Mutating an antibody Fv against a KfrA DNA-binding domain

The target was the KfrA N-terminal DNA-binding domain-containing protein from Burkholderiales, possibly just one domain of it.

Target sequence: MTNQYPEVLARLRTDISLTVERLHAGTSPSEIANGLLAQGLTTMEIVIVFREATGASIRDLKGFGQWWSERGVTDRDAFDSWAAKAFLQ

Starting heavy (HC) and light (LC) variable domains, each numbered sequentially: VH: QVQLVQSGAEVKKPGASVKVSCKASGYSVTSGFSNWVRQAPGQGLEWMGLINAKFGTTNYAQKLQGRVTMTTDTSTSTAYMELRSLRSDDTAVYYCARPGSREKKGYWGQGTLVTVSS VL: DIQMTQSPSSLSASVGDRVTITCKASQNFFAYSGWYQQKPGKAPKRLIYSLDKLESGVPSRFSGSGSGTEFTLTISNLQPEDFATYYCQQLNIRRSTFGQGTKLEIK

In silico complex, binder last:
């Protein structure tokens, strides 16, 4: 698994880069996460995208699952408030 | 129509401070990060820092840490950059900029010339 | 901060030429790479975002590419309006750095 991480990052490069750009431009984390899900990314891939885009720790990423389901984020205000502390401080 | 309009040119003496304003119209200063970039005469672009008004965070270039403060006033949709303890090599055009994305256009202010001379 | 080395610092070329400008970062930075054009007396204009994506309204003769710590801007079939100064940029969520610039002059 760890030997494949560089290959995963290469596959996700565009999603990571566009996520940085969208966060800078003010797009909410929940909109970004739900958009990535609609593109067909798995939950783990979406978590990786946010980790690499923001430098968030594994501890901070554990909160991702509090509002996340197979349908993505439904309580967007709660997720975005949490994400601001976890990712955008 | 979205615009970033900056305050006018300033002439300062070494040791003084300058505060440049950047008023956003057509969108809120809390929509995205406000970046500040300067350009000395005949030189390249130098990123100074950013402020995320929505989440209250700032990040400054290492070379300017301790001399620069970036703030916003959300009631007037205006970003500010203050540079203290001015030196002659701070003479530059200072830009504010809002980054774009695929879905949101980016914008640059018109620039503010700050001249520091004795 | 990430250190960016852009080369060449200046370049002379003729209309119709193909030119390549290179930027190297001190660290591998997958997050974001972009390219800006600046003409005298004007604010910079973004041409390329996210390594290889063209900004709306930018001609297809401009292209970006790269991997690892090295990225390039290629301008094919140079036009008179392309003579300007070009800057690379890297950006993460917290910080940004510009290359020192490449002045592209008419031969």
């Amino acid at each position: 698994m760890t030997n494949q991480y560089p290959e995963v990052l290469a596959r996700l490069r565009t999603d990571i880069s566009l996520t940085v750009e969208r966060l800078h431009a003010g797009t909410s984390p929940s909109e970004i996460a739900n958009g990535l899900l609609a593109q067909g990314l798995t939950t783990m891939e979406i978590v990786i995208v946010f980790r690499e885009a923001t430098g968030a720790s594994i501890r901070d990423l554990k909160g991702f699952g509090q509002w996340w389901s197979e349908r993505g984020v439904t309580d967007r205000d709660a997720f975005d408030s949490w994400a601001a502390k976890a990712f955008l401080q | 129509q979205v615009q970033l309009v900056q305050s006018g040119a300033e002439v300062k003496k070494p040791g003084a401070s300058v505060k440049v304003s950047c008023k956003a119209s057509g969108y809120s200063v809390t929509s995205g990060f406000s970046n500040w970039v300067r350009q000395a005469p005949g030189q390249g672009l130098e990123w100074m820092g950013l402020i995320n008004a929505k989440f209250g965070t700032t990040n400054y270039a290492q070379k300017l840490q301790g001399r620069v403060t970036m703030t916003t006033d959300t009631s007037t949709s205006t970003a500010y950059m203050e540079l203290r303890s001015l030196r002659s090599d701070d003479t530059a055009v200072y830009y504010c900029a809002r980054p774009g994305s695929r879905e949101k256009k980016g914008y640059w202010g018109q620039g503010t010339l700050v001249t520091v001379s004795s | 901060d990430i250190q960016m080395t852009q080369s060449p610092s200046s370049l002379s070329a003729s209309v119709g030429d193909r030119v390549t400008i290179t930027c190297k970062a001190s660290q591998n930075f997958f997050a974001y790479s972009g390219w800006y054009q600046q003409k005298p007396g004007k604010a910079p204009k973004r041409l390329i975002y996210s390594l290889d994506k063209l900004e709306s309204g930018v001609p297809s003769r401009f292209s970006g590419s790269g991997s690892g710590t090295e990225f390039t801007l290629t301008i094919s079939n140079l036009q008179p309006e392309d003579f300007a100064t070009y800057y690379c940029q890297q950006l993460n969520i917290r910080r940004s750095t510009f290359g020192q610039g490449t002045k592209l002059e008419i031969k």

All structures and binding effects here were predicted from modelled interfaces, and none was measured.

In the first step, LC Ser50Glu greatly reduced this binder's predicted binding. The serine, in CDR-L2, had hydrogen-bonded to target Ser17 and rested against Leu18 (residues without HC or LC are the target's). Glutamate lost that bond and brought a negative charge close to Glu21, so repulsion probably contributed. The starting design remained the incumbent, the best so far and the base for the next step.

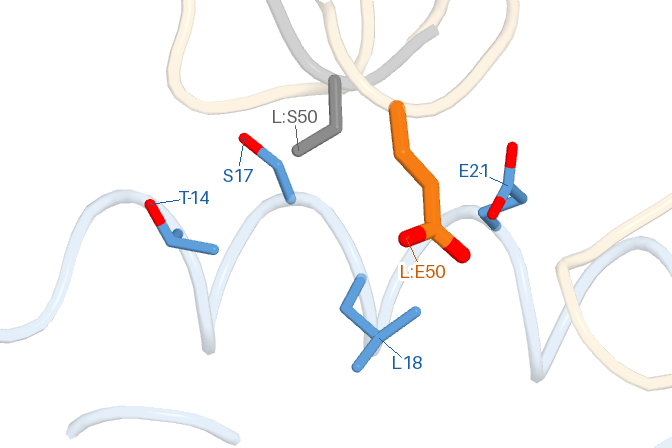
LC Ser50Glu beside target Ser17, Leu18 and Glu21, with the old side chain gray, the new one orange and target residues blue. Throughout, dashed lines are the polar contacts of just the one model drawn; the discussion ignores those that don't recur across predictions.

After HC Ser101Tyr, predicted affinity was lower. The small CDR-H3 serine had fitted against Glu21 and Arg22, whereas tyrosine only grazed Ala25 and Thr27. HC Glu103 also lost its salt bridge to Arg22, suggesting that the ring had unsettled the loop. The mutation was dropped.

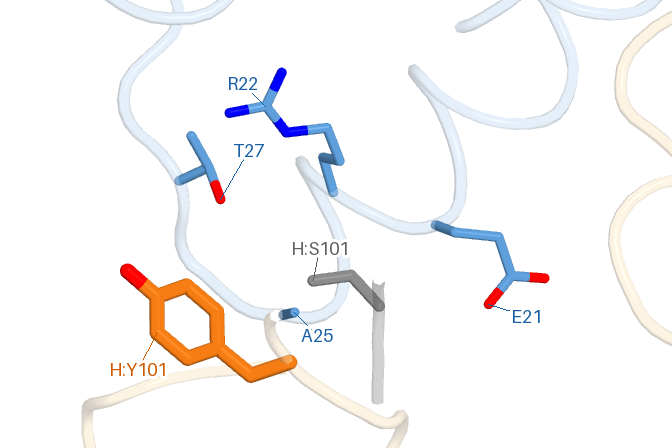
HC Ser101Tyr with target Glu21, Arg22, Ala25 and Thr27.

What HC Arg102Lys/Glu103Thr did was reduce predicted binding. Lysine gained a backbone hydrogen bond to Glu21, but threonine gave up the glutamate's salt bridge to Arg22 and hydrogen bond to Thr27. Neighbouring CDR-H3 packing also receded. These losses may have outweighed the gain, and the pair was discarded.

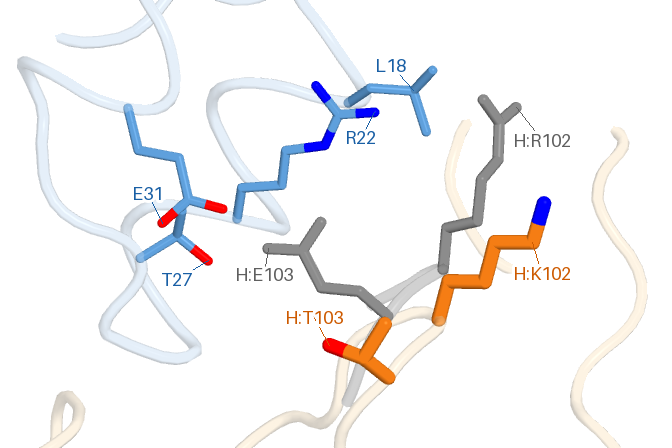
HC Arg102Lys/Glu103Thr with target Leu18, Arg22, Thr27 and Glu31.

In silico, HC Arg102Lys with LC Ile93Tyr raised affinity. In CDR-L3, tyrosine preserved the isoleucine's packing against Leu23, Thr54 and Leu88 and its backbone bond to His24, while adding a hydrogen bond to the Leu88 backbone. A ring tipped with a hydroxyl can serve both purposes. The lysine hardly reached Arg22, making tyrosine the likelier contributor, though it was not tested alone. Both mutations entered the incumbent.

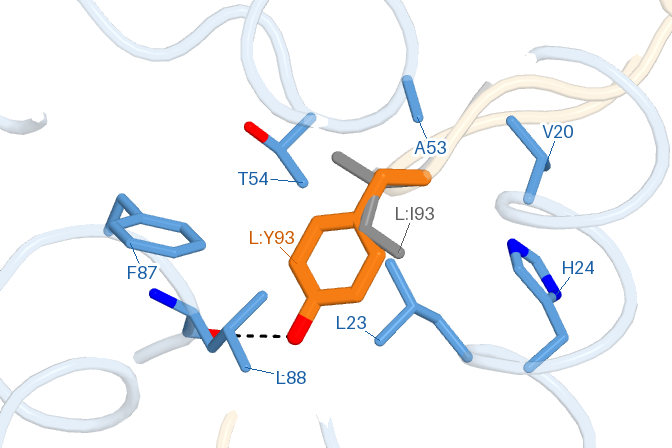
LC Ile93Tyr with target Leu23, His24, Thr54 and Leu88.

For HC Leu50Ala with LC Tyr93Met, the computed call was that binding went sharply down. Methionine still found Leu23 and Thr54 and reached Val20, but lost both the packing and the hydrogen bond at Leu88. Alanine removed a faint CDR-H2 contact with His24, and perhaps some support within the antibody. Neither mutation was kept.

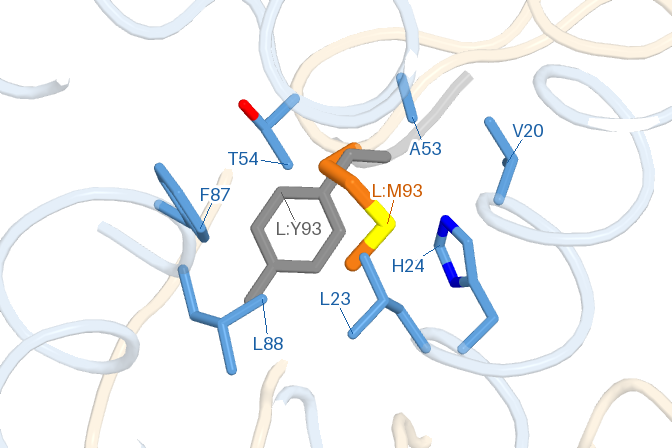
LC Tyr93Met with target Val20, Leu23, Thr54 and Leu88.

The binder was next changed by HC Phe33Asn/Glu103Tyr, with no net effect predicted. In CDR-H1, phenylalanine had lain against His24 and bonded to it backbone to backbone. Asparagine instead hydrogen-bonded to the backbones of His24 and Ala25. Tyrosine replaced the Arg22 salt bridge with packing. The exchanges apparently balanced, and the incumbent stood.

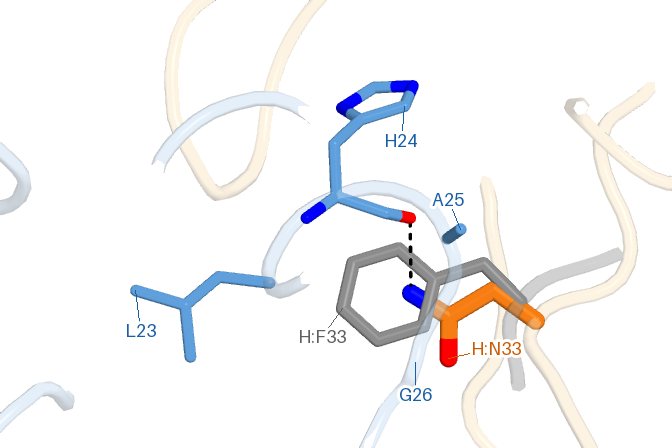
HC Phe33Asn with target His24, Ala25 and Gly26, the old binder overlaid on the new pose.

In this binder, HC Phe33Pro reduced predicted binding. Proline settled against Ala25 and Gly26, losing both the packing and the backbone bond at His24. It has no backbone NH to donate and restricts the chain's shape, either of which could explain the cost. LC Tyr93 also lost its bond to Leu88. Phenylalanine stayed.

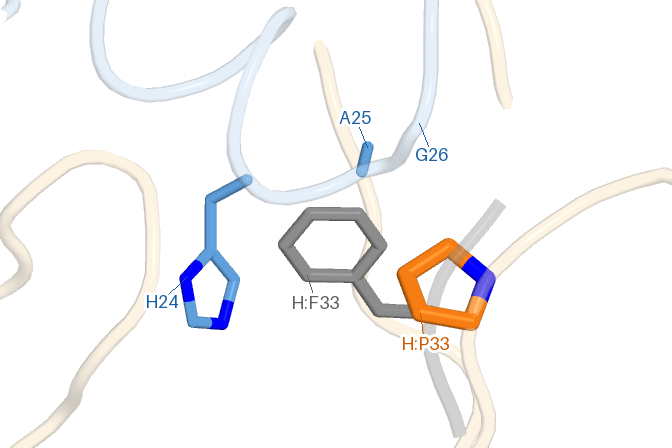
HC Phe33Pro with target His24, Ala25 and Gly26, the old binder superimposed on the new pose.

After LC Tyr93Asn/Arg94Gln, modelled affinity was lower. Asparagine retained only the tyrosine's contact with Thr54. Arginine had bonded to the backbones of Phe87 and Gln89, and glutamine reached only the former. The shorter side chains seemed less able to hold the target's C-terminal tail, and both were rejected.

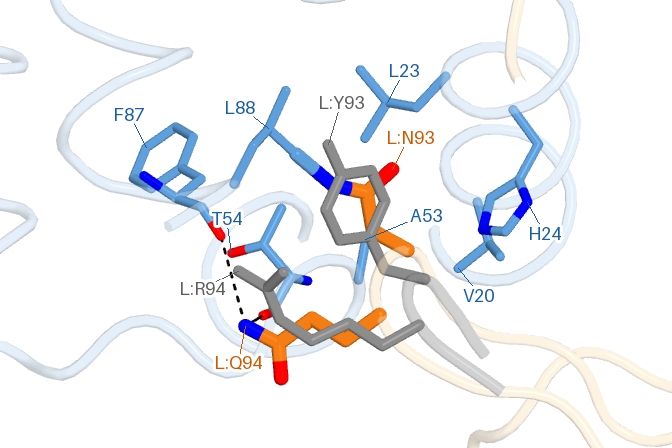
LC Tyr93Asn/Arg94Gln with target Leu23, Thr54, Phe87 and Leu88.

HC Phe33Ala/Glu103Thr with LC Phe30Val/Tyr93Ile essentially left predicted binding as it was. Alanine preserved the backbone bond and packing at His24, hinting that the ring was dispensable. Threonine lost the Arg22 salt bridge, and isoleucine let go of Leu88 but bonded to the Ala53 backbone. In CDR-L1, valine traded packing against Leu9 for a backbone bond to Arg13. New CDR-H2 contacts with Leu23 and Gly26 may have offset the losses. The incumbent was unchanged.

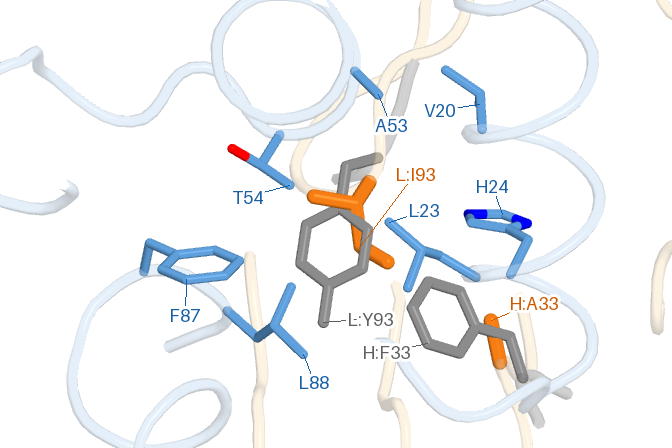
HC Phe33Ala and LC Tyr93Ile with target Leu23, His24, Thr54 and Leu88.

In silico, LC Tyr32Val raised affinity. The CDR-L1 tyrosine had packed only against Val20, whereas valine met Ser17, Val20 and Glu21, along one face of a helix. A compact side chain apparently fitted that surface better, even though LC Ala31 lost a backbone bond to Ser17. This design became the incumbent.

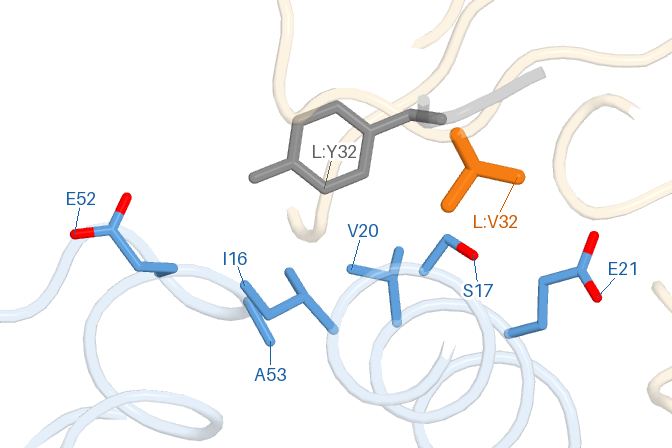
LC Tyr32Val with target Ser17, Val20 and Glu21.

The prediction for HC Ser31Asp was that binding stayed flat. The CDR-H1 serine's backbone bond to Gly26 disappeared, and aspartate only brushed Ala25 and Gly26. That bond seemed to matter little, and the mutation was not adopted.

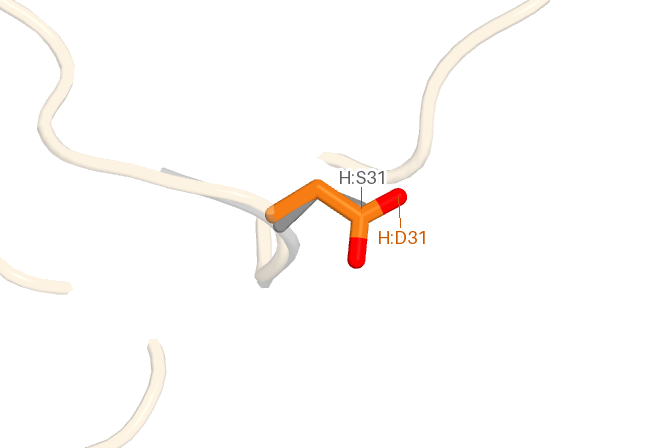
HC Ser31Asp, with no target residue near enough to be drawn.

The binder then received HC Gly100Ala with LC Phe30His, and predicted binding was impaired. Alanine, like glycine, scarcely met Glu21 and Ala25, while histidine packed against Glu52 instead of Leu9. These modest contact changes offered no clear explanation. Both mutations were dropped.

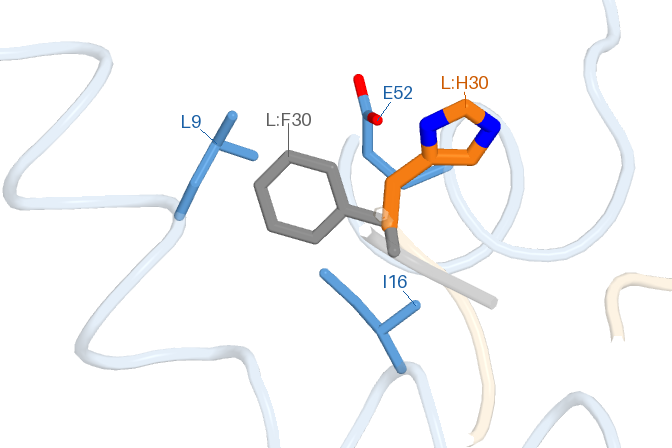
LC Phe30His with target Leu9, Ile16 and Glu52.

In this binder, HC Gly100Pro with LC Lys53Phe did not appreciably alter predicted binding. Proline remained as marginal to the interface as glycine. In CDR-L2, phenylalanine turned a glancing contact with Thr14 into packing, but the pair brought no overall benefit and was set aside.

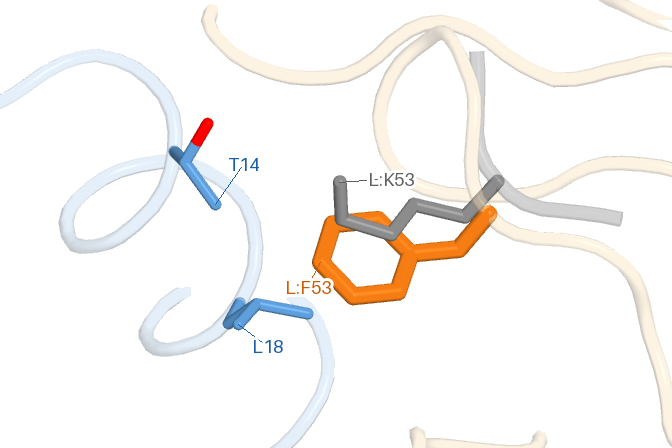
LC Lys53Phe with target Thr14 and Leu18.

After HC Leu50Val with LC Leu91Met, computed affinity was about the same. Valine lost the faint contact with His24, while methionine in CDR-L3 packed against that histidine as leucine had. Either flexible methionine or branched leucine seemed adequate there, and the incumbent held.

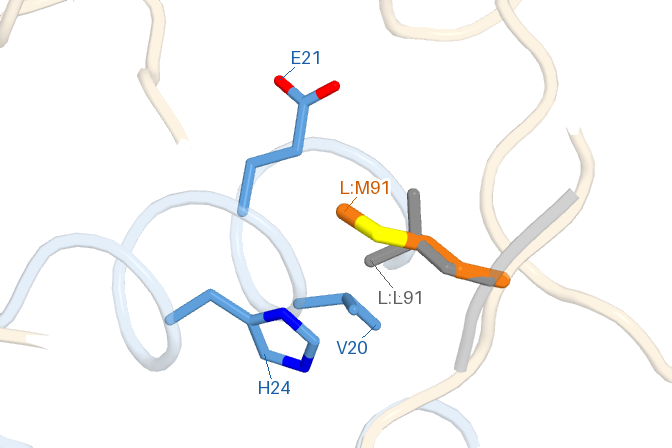
LC Leu91Met with target Val20, Glu21 and His24.

What LC Arg94Pro did was greatly reduce predicted binding. Arginine had hydrogen-bonded to the backbone of Gln89, the last residue of the target sequence. Proline could donate no such bond and merely skimmed His24. HC Phe33 lost its backbone bond to His24, and HC Phe55 and Thr57 lost packing against the tail, suggesting that the disturbance spread across both chains. Arginine was retained.

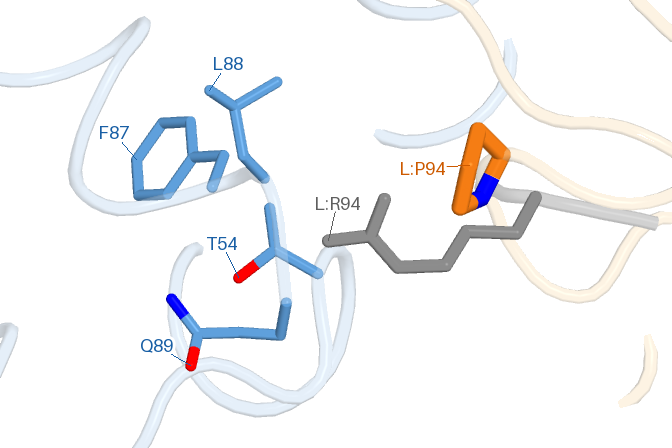
LC Arg94Pro with target Thr54, Phe87, Leu88 and Gln89.

In silico, HC Phe33Pro/Gly100Ser with LC Leu51Phe/Tyr93Ile lowered affinity. Proline again forfeited the backbone bond to His24, and isoleucine lost the tyrosine's bonds to His24 and Leu88. Serine hardly engaged the target, while the CDR-L2 phenylalanine lay against Ser17 rather than Arg13. Proline's earlier cost made it a suspect, but blame could not be apportioned. None was carried forward.

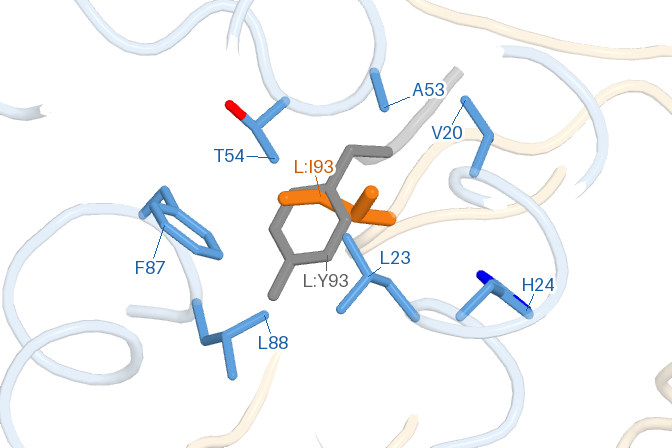
LC Tyr93Ile with target Val20, Leu23, His24, Thr54 and Leu88.

For LC Phe30Gln/Val32Ala/Leu51Phe/Asn92Ser, the computed call was that binding went up. Glutamine gave up packing against Leu9, and alanine kept Ser17 and Glu21 but lost Val20. Phenylalanine now spanned both Arg13 and Ser17, and serine preserved the asparagine's backbone bond to His24. Framework LC Gly66 gained a backbone bond to Arg13, and LC Arg94 bonded to the Thr54 backbone. Smaller CDR-L1 side chains may have let the light chain sit closer, though no single mutation could be credited. All four joined the incumbent.

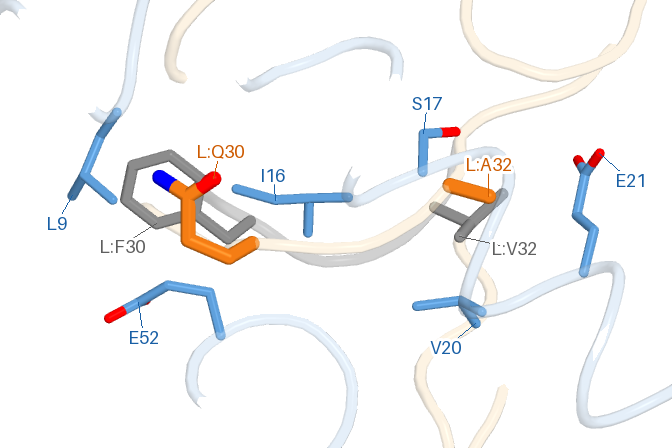
LC Phe30Gln/Val32Ala with target Leu9, Ser17, Val20 and Glu21.

Finally, the binder was changed by HC Glu103Trp with LC Arg94Tyr, and severe impairment was predicted. Tryptophan replaced the Arg22 salt bridge with packing. Tyrosine lay against Thr54 and Phe87 but lost the arginine's bonds to the Thr54 and Gln89 backbones, and LC Tyr93 lost its bond to Leu88. Since the salt bridge had been lost before without net cost, removing the arginine was the likelier cause. The pair was rejected.

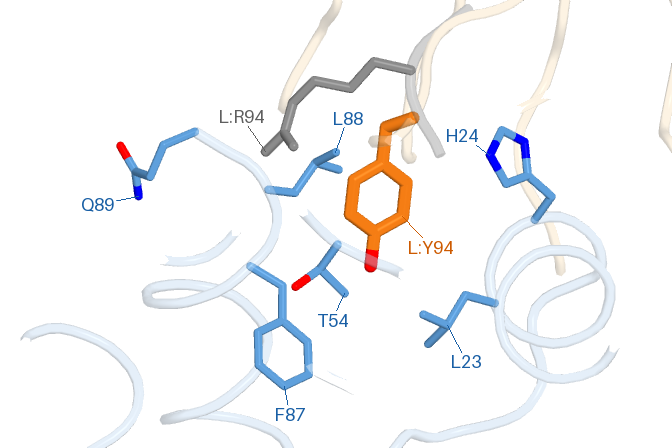
LC Arg94Tyr with target Thr54, Phe87, Leu88 and Gln89.

The best design overall was therefore the incumbent, carrying HC Arg102Lys and LC Phe30Gln/Tyr32Ala/Leu51Phe/Asn92Ser/Ile93Tyr. Its interface was modelled with confidence, and its predicted binding was far better than at the start.

Final sequences: VH: QVQLVQSGAEVKKPGASVKVSCKASGYSVTSGFSNWVRQAPGQGLEWMGLINAKFGTTNYAQKLQGRVTMTTDTSTSTAYMELRSLRSDDTAVYYCARPGSKEKKGYWGQGTLVTVSS VL: DIQMTQSPSSLSASVGDRVTITCKASQNFQAASGWYQQKPGKAPKRLIYSFDKLESGVPSRFSGSGSGTEFTLTISNLQPEDFATYYCQQLSYRRSTFGQGTKLEIK

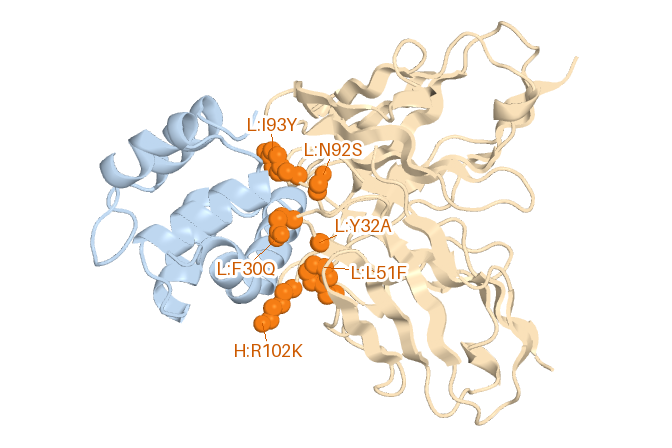
The final complex, with the target pale blue, the binder pale orange and side chains that differ from the start as orange spheres.

The predictions favored a binder that held both the target's helix from Arg13 to Ala25 and its C-terminal tail. Along the helix, they favored small side chains: valine or alanine at LC 32, and serine at LC 50 and HC 101. LC Phe51 covered Arg13 and Ser17, while LC Arg46 and HC Glu103 supplied opposite charges for Glu21 and Arg22, although the latter pairing appeared negotiable. His24 was held by backbone hydrogen bonds from HC 33, LC 92 and LC 93, with leucine or methionine at LC 91 packed against it.

Toward the tail, the predictions favored tyrosine at LC 93, combining packing against Leu23, Thr54 and Leu88 with a hydrogen bond, and arginine at LC 94, a long donor able to reach the target's backbone. HC Phe55 and Thr57 packed alongside. The predictions argued against a negative charge at LC 50 beside Glu21, bulky rings at LC 32 or HC 101, and proline at HC 33 or LC 94. Every design that replaced LC Arg94 was predicted to bind less well.